Designing a minibinder against a GIY-YIG domain-containing protein

We begin with a 65-residue helical minibinder resting against a GIY-YIG domain-containing protein, or possibly one domain of it. Every structure and binding effect here is a computational prediction, with no experimental measurement behind it.

Target sequence: MSDRSAVFRYLFHERYNSDKAKLADITGFTIRQIDDWLKGNKIPQKKSLDFIAVCSYTPEFKVVAEFYKIDPNKQIRPQLKEMYNGHENRSGIYAFYDSMANLLYIGKAKNLLEETYSAIRRDDEIRFPSGIKNSKTKRFELIKYISAYDVKSFNFWDYPKHVESLLLRISKPPLNKQIGTLESAIPAESE

Starting design: MEKQLLKDFKKKFGGNPELTKIVRKKLKKFFKKYPNKSRYNSPKFITELIKLIVFLFKLAKFFQS

The binder's third helix makes most of the contact, laying Leu49, Ile50, Ile53 and Phe57 along a target helix that includes Val163, Leu166 and Leu167. Its first helix adds a salt bridge from Asp8 to target Arg169 and hydrogen bonds from Lys12. Each variant is built on, and compared with, the best design so far, called the parent sequence.

Problem: What does Lys11Ile/Lys61Glu do to the starting design?

Solution: It is predicted to boost binding and becomes the parent sequence. In the first helix, Ile11 keeps the contact with target Leu182. In the third, Lys61 only grazes target Phe154, whereas Glu61 lies along the loop from Phe154 to Trp157 and hydrogen-bonds to Asn155 and Tyr159. These bonds may help, though neither substitution is tested alone.

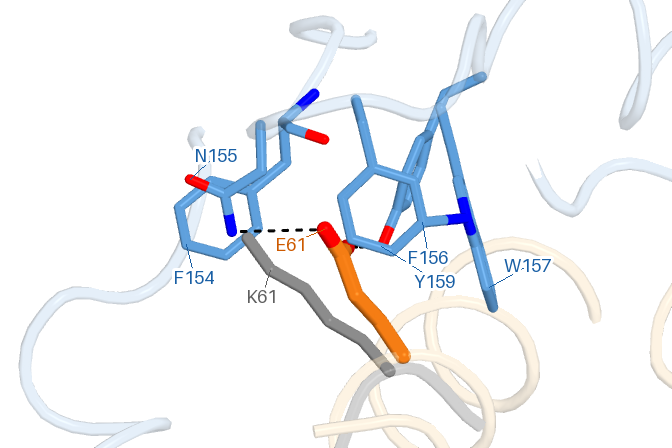
Lys61Glu beside target Phe154 to Trp157 and Tyr159, with the old side chain gray, the new one orange and target residues blue. The close-ups each come from a single predicted structure, whose polar contacts are dashed; the text counts only contacts that most of the models share.

Problem: How does Phe45His/Leu49Asp fare in the third helix?

Solution: Predicted binding is weaker. Both positions lose contact with target Ile170, and Asp49 remains against Leu167. A carboxylate probably suits that hydrophobic surface poorly.

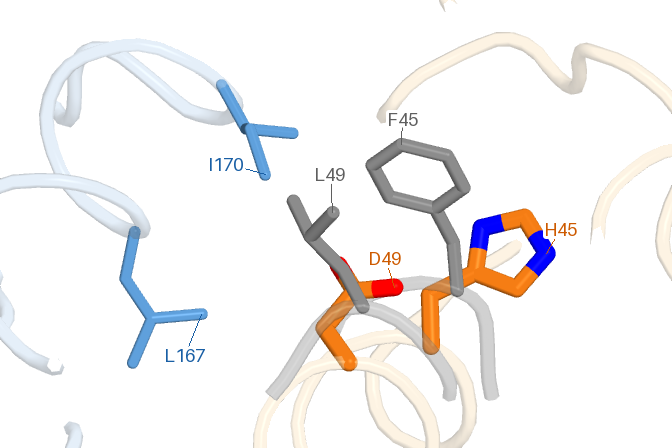
Phe45His/Leu49Asp near target Leu167 and Ile170.

Problem: What follows from Thr47Ile/Lys51Gln, in the same helix?

Solution: Predicted affinity decreases sharply. Gln51 still touches target Phe61. Ile47 meets more neighbors than threonine does, but cannot hydrogen-bond to target Glu66 and Tyr149, which suggests that the hydroxyl matters.

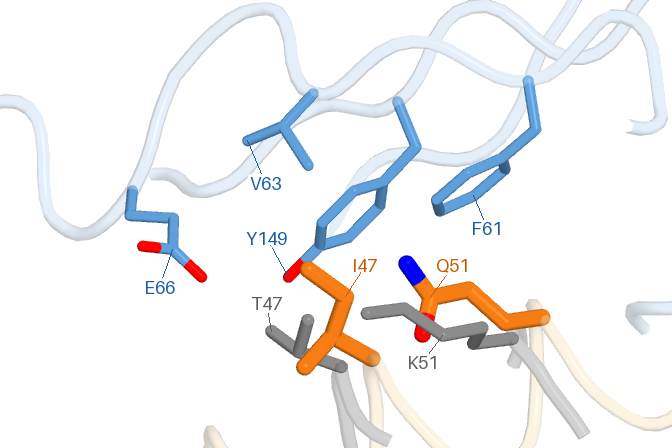
Thr47Ile/Lys51Gln with target Phe61, Val63, Glu66 and Tyr149.

Problem: Suppose we make Leu49Asp/Phe57Met?

Solution: The result is a large predicted loss. Asp49 again gives up target Ile170. Met57 trades target Val163 and Leu166 for Trp157 and loses the backbone hydrogen bond to Tyr159. Either substitution could be responsible.

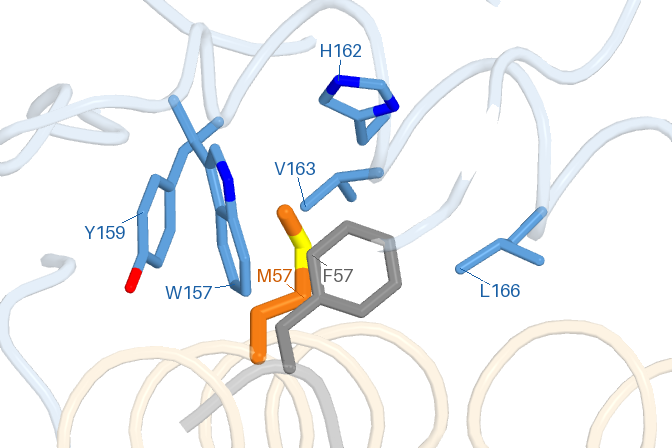
Phe57Met among target Trp157, Tyr159, His162, Val163 and Leu166.

Problem: What about Lys12Leu/Glu61Pro?

Solution: This variant is inferior by the score. Leu12 gains target Leu182 but drops lysine's hydrogen bonds to His162, Ser165, Glu183 and Ser184. Pro61, a poor helix former, retains only target Trp157. Both positions shed polar contacts, so the cost cannot be assigned to one.

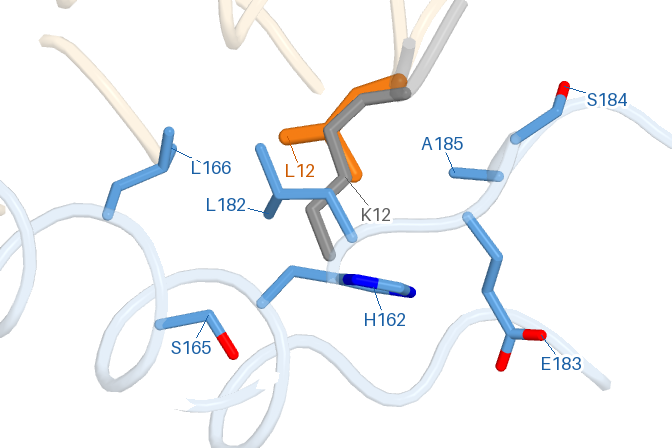
Lys12Leu near target His162, Ser165, Leu166 and Leu182 to Ala185.

Problem: Where does Thr47Met/Phe63Gln lead?

Solution: Predicted binding is much weaker. Position 63, near the binder's end, hardly touches the target either way. Met47 rests on target Phe61 and Tyr149 without threonine's hydrogen bonds, again pointing to the hydroxyl.

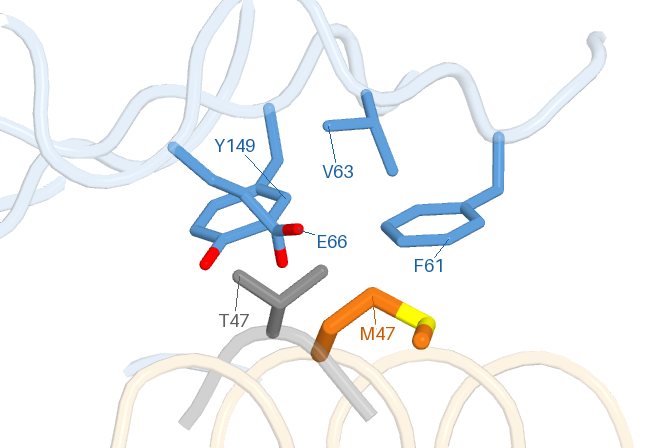
Thr47Met with target Phe61, Val63, Glu66 and Tyr149.

Problem: How does the third helix take Leu49Arg/Ile50Leu?

Solution: The pair is predicted to diminish binding greatly. Both positions keep their partners, and Arg49 adds a hydrogen bond to target Ser171, so the contacts do not explain it. Charge against target Leu167 and Ile170, or altered branching at position 50, may be costly.

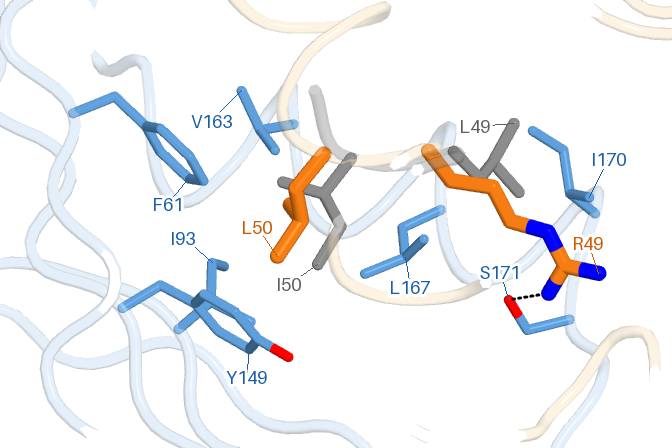
Leu49Arg/Ile50Leu near target Phe61, Tyr149, Leu167, Ile170 and Ser171.

Problem: What happens with Lys12Ile/Phe57Leu?

Solution: Predicted affinity increases, giving a new parent sequence. Ile12 gives up lysine's side-chain hydrogen bonds but sits against target His162, Leu166 and Leu182 and keeps backbone bonds to Ser184 and Ala185. Leu57 shifts from target Val163 and Leu166 to Trp157, as methionine does, yet preserves the backbone bond to Tyr159. Hydrophobic packing with these backbone bonds intact may be what helps.

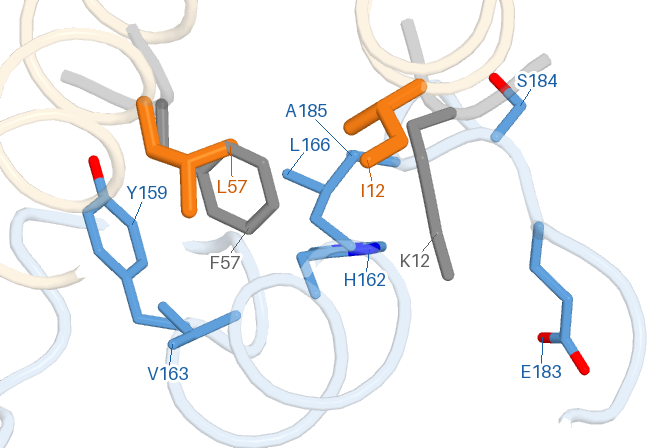
Lys12Ile/Phe57Leu near target Tyr159, His162, Leu166, Ser184 and Ala185.

Problem: What is the effect of Pro43Asp/Glu61Leu?

Solution: There is a steep predicted loss. Early in the third helix, Pro43 lies against target Phe67 and Tyr97. Asp43 leaves Tyr97 and bonds to Ser147, but approaches the negative Glu66, which probably repels it. Leu61 also forfeits glutamate's hydrogen bonds to the target loop and Tyr159.

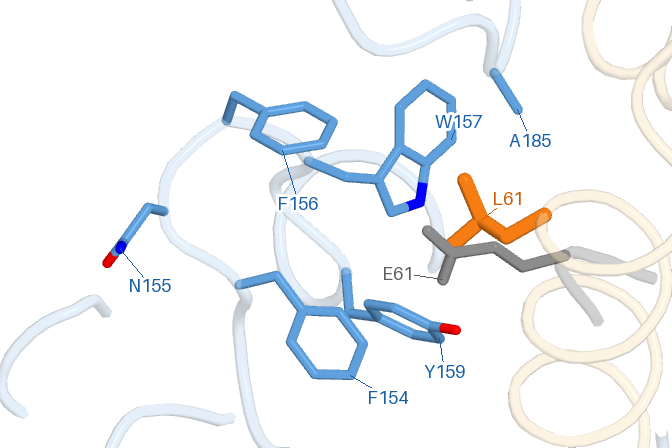
Glu61Leu near target Phe154 to Trp157, Tyr159 and Ala185.

Problem: And Pro43Met/Lys44Ser?

Solution: It is far inferior by the score. Lys44 only brushes target Glu66, and Ser44 has no lasting contact. Met43 loses target Tyr97, while binder Asn41 loses target Leu103 and Ser171. Proline's rigid ring may hold this end of the helix in place.

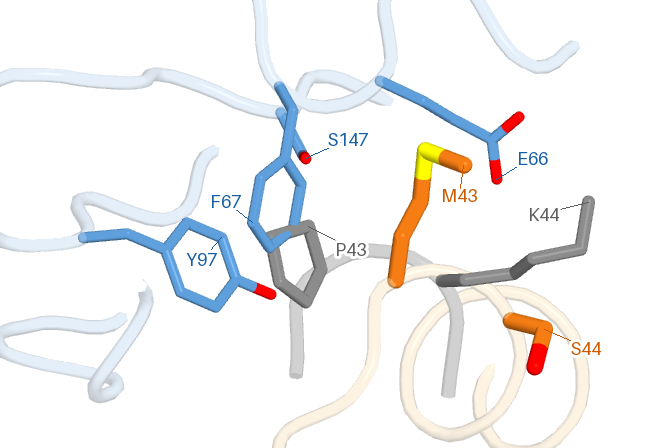
Pro43Met/Lys44Ser near target Glu66, Phe67, Tyr97 and Ser147.

Problem: What does Phe62Ile/Gln64Ile do at the binder's far end?

Solution: Predicted binding is essentially unchanged, and the parent sequence stays. Ile62 exchanges target Lys47, Asp50 and Phe51 for Val54, keeping Phe154. Ile64 keeps target Trp157 but loses Ile186. This end seems tolerant.

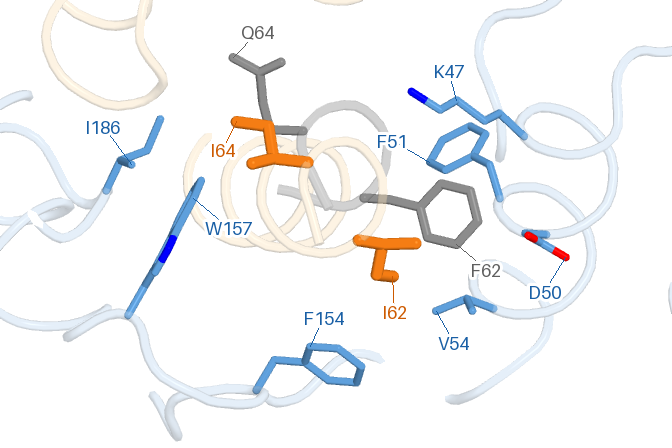
Phe62Ile/Gln64Ile near target Asp50, Phe51, Val54, Phe154, Trp157 and Ile186.

Problem: What comes of Ile53Val/Leu57Val, mid-helix?

Solution: Predicted affinity decreases markedly. Val53 no longer reaches target Leu167, and Val57 loses His162 and the backbone bond to Tyr159. Valine is probably too short at one or both sites.

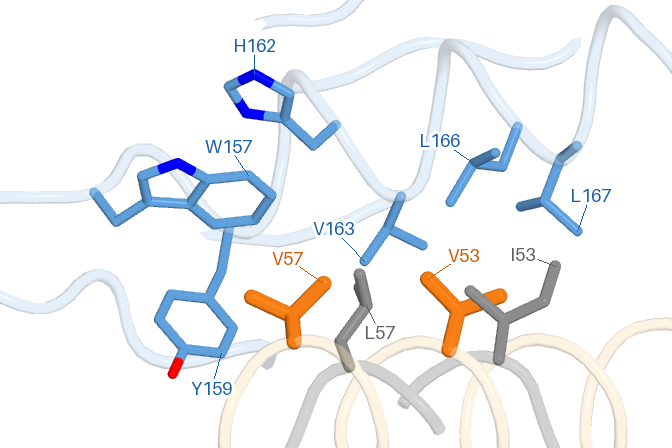
Ile53Val/Leu57Val with target Trp157, Tyr159, His162, Val163, Leu166 and Leu167.

Problem: How does Glu61Leu/Phe62Pro compare?

Solution: It is about level by the score and is not kept. Leu61 touches target Phe156 and Tyr159 without glutamate's hydrogen bonds, and Pro62 meets Asp50 and Val54. Unless proline compensates, those bonds are dispensable, which makes Asp43 the likelier cause of the predicted loss with Pro43Asp/Glu61Leu.

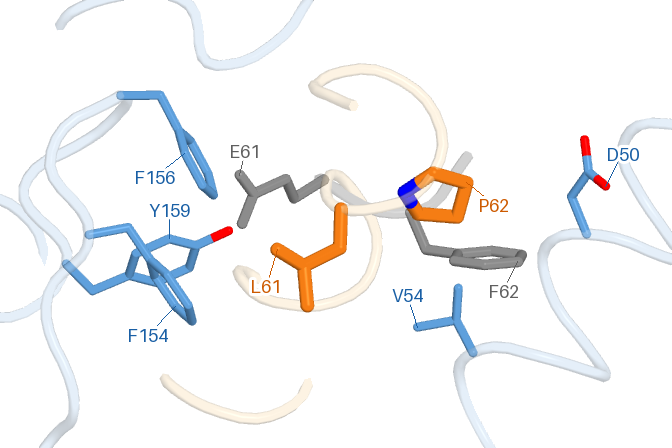
Glu61Leu/Phe62Pro near target Asp50, Val54, Phe156 and Tyr159, with the old binder laid onto the new pose.

Problem: What should we expect from Phe45Trp/Leu59Ile?

Solution: This is a predicted gain, and the variant becomes the parent sequence. Phe45 has no steady contact by now, and Trp45 merely skims target Ile170 and Ser171. Position 59 moves from target Phe51 to Val54. Elsewhere, binder Asp8 regains packing against target Arg169 and binder Val54 meets target Tyr159. The local changes explain little, so the binder may simply settle better overall.

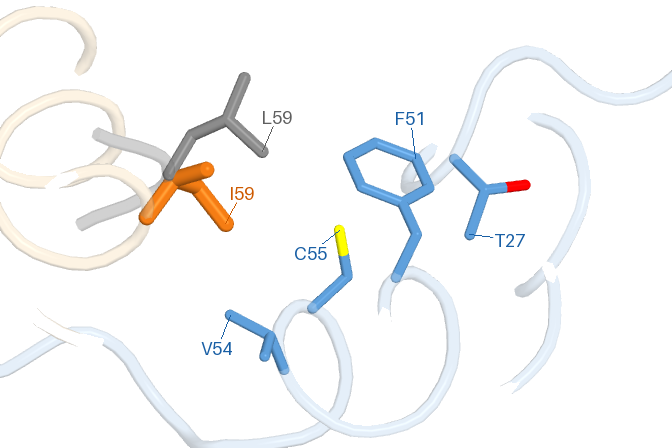
Leu59Ile near target Thr27, Phe51, Val54 and Cys55.

Problem: What does Leu49Asn/Lys51Val bring?

Solution: Predicted binding is far weaker, although position 49 still touches target Leu167 and position 51 still touches Phe61. The contacts offer no clear cause, but every polar replacement of Leu49 accompanies a predicted loss, suggesting that this site prefers a hydrophobe.

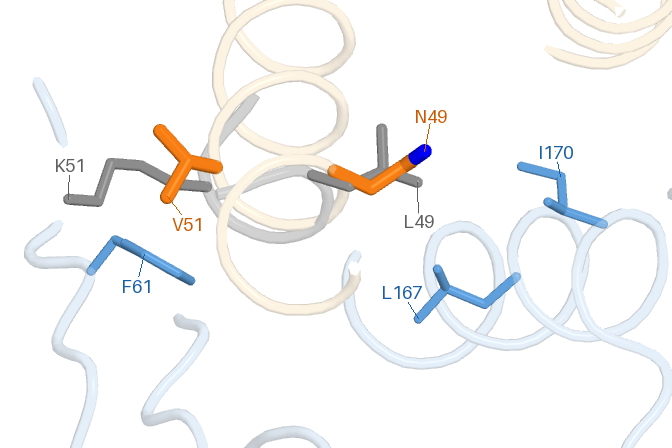
Leu49Asn/Lys51Val near target Phe61, Leu167 and Ile170.

Problem: How does Met1Asn/Asp8Lys affect the binder's opening stretch?

Solution: It is predicted to diminish binding. Asn1 loses methionine's contact with target Ile170. Lys8 stays beside target Arg169 and Leu182, but replaces a salt bridge with two neighboring positive charges, a likely cost.

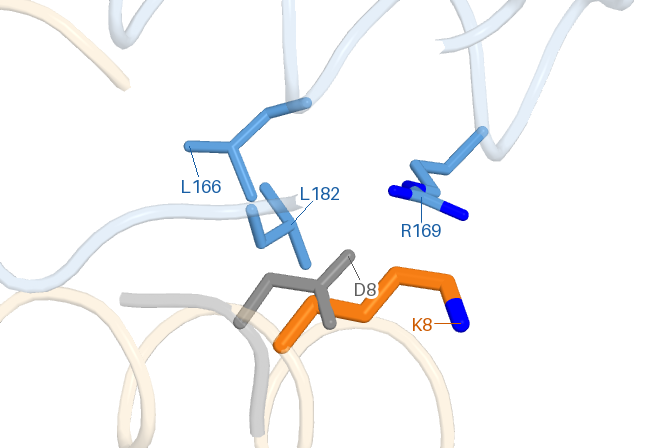
Asp8Lys near target Leu166, Arg169 and Leu182.

Problem: What results from Asp8Ser/Lys44Leu?

Solution: A large predicted loss follows. Ser8 forms no salt bridge and scarcely reaches target Arg169. Leu44, like lysine, only grazes target Glu66, but it removes a positive charge near that acid, and binder Asn41 loses target Leu103 and Ser171. Both substitutions may contribute.

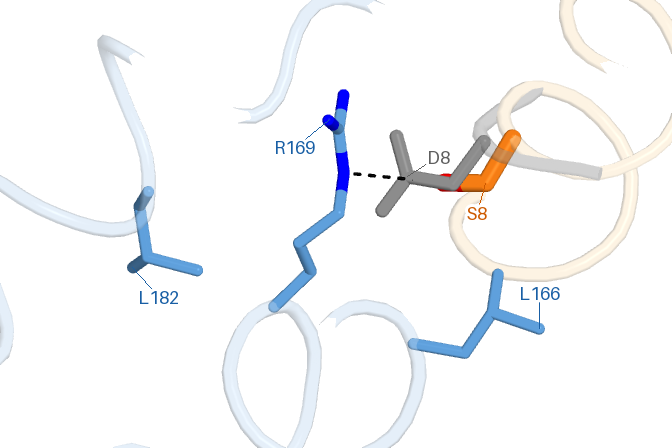
Asp8Ser near target Leu166, Arg169 and Leu182.

The best design overall carries Lys11Ile/Lys12Ile/Phe45Trp/Phe57Leu/Leu59Ile/Lys61Glu. Its predicted binding is far stronger than that of the starting design, and its interface is modelled with confidence.

Final design: MEKQLLKDFKIIFGGNPELTKIVRKKLKKFFKKYPNKSRYNSPKWITELIKLIVFLLKIAEFFQS

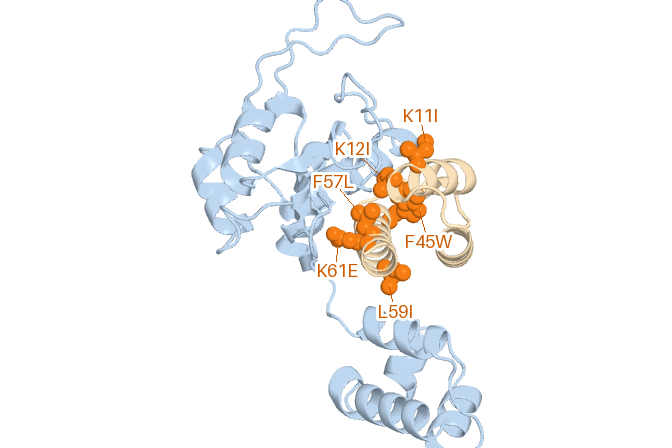
The whole final complex, with the target pale blue, the binder pale orange and side chains that differ from the start as orange spheres.

What does this target want from a binder? Because the substitutions come in pairs, each preference is an inference. The predictions favor a hydrophobic face of Leu49, Ile50, Ile53 and Leu57 along the target helix from Tyr159 to Leu167, supported by Ile11 and Ile12 near target Leu182. They favor polar groups where a partner waits: the Thr47 hydroxyl for target Glu66 and Tyr149, and the Asp8 carboxylate for target Arg169. Pro43 appears suited to target Phe67 and Tyr97. Trp45, Ile59 and Glu61 belong to favored variants, though binder positions 61, 62 and 64 seem to allow some freedom.

The predictions argue against polar or charged side chains at binder position 49, hydrophobic replacements for Thr47, shortening positions 53 and 57 together, and placing like charges beside target Glu66 or Arg169.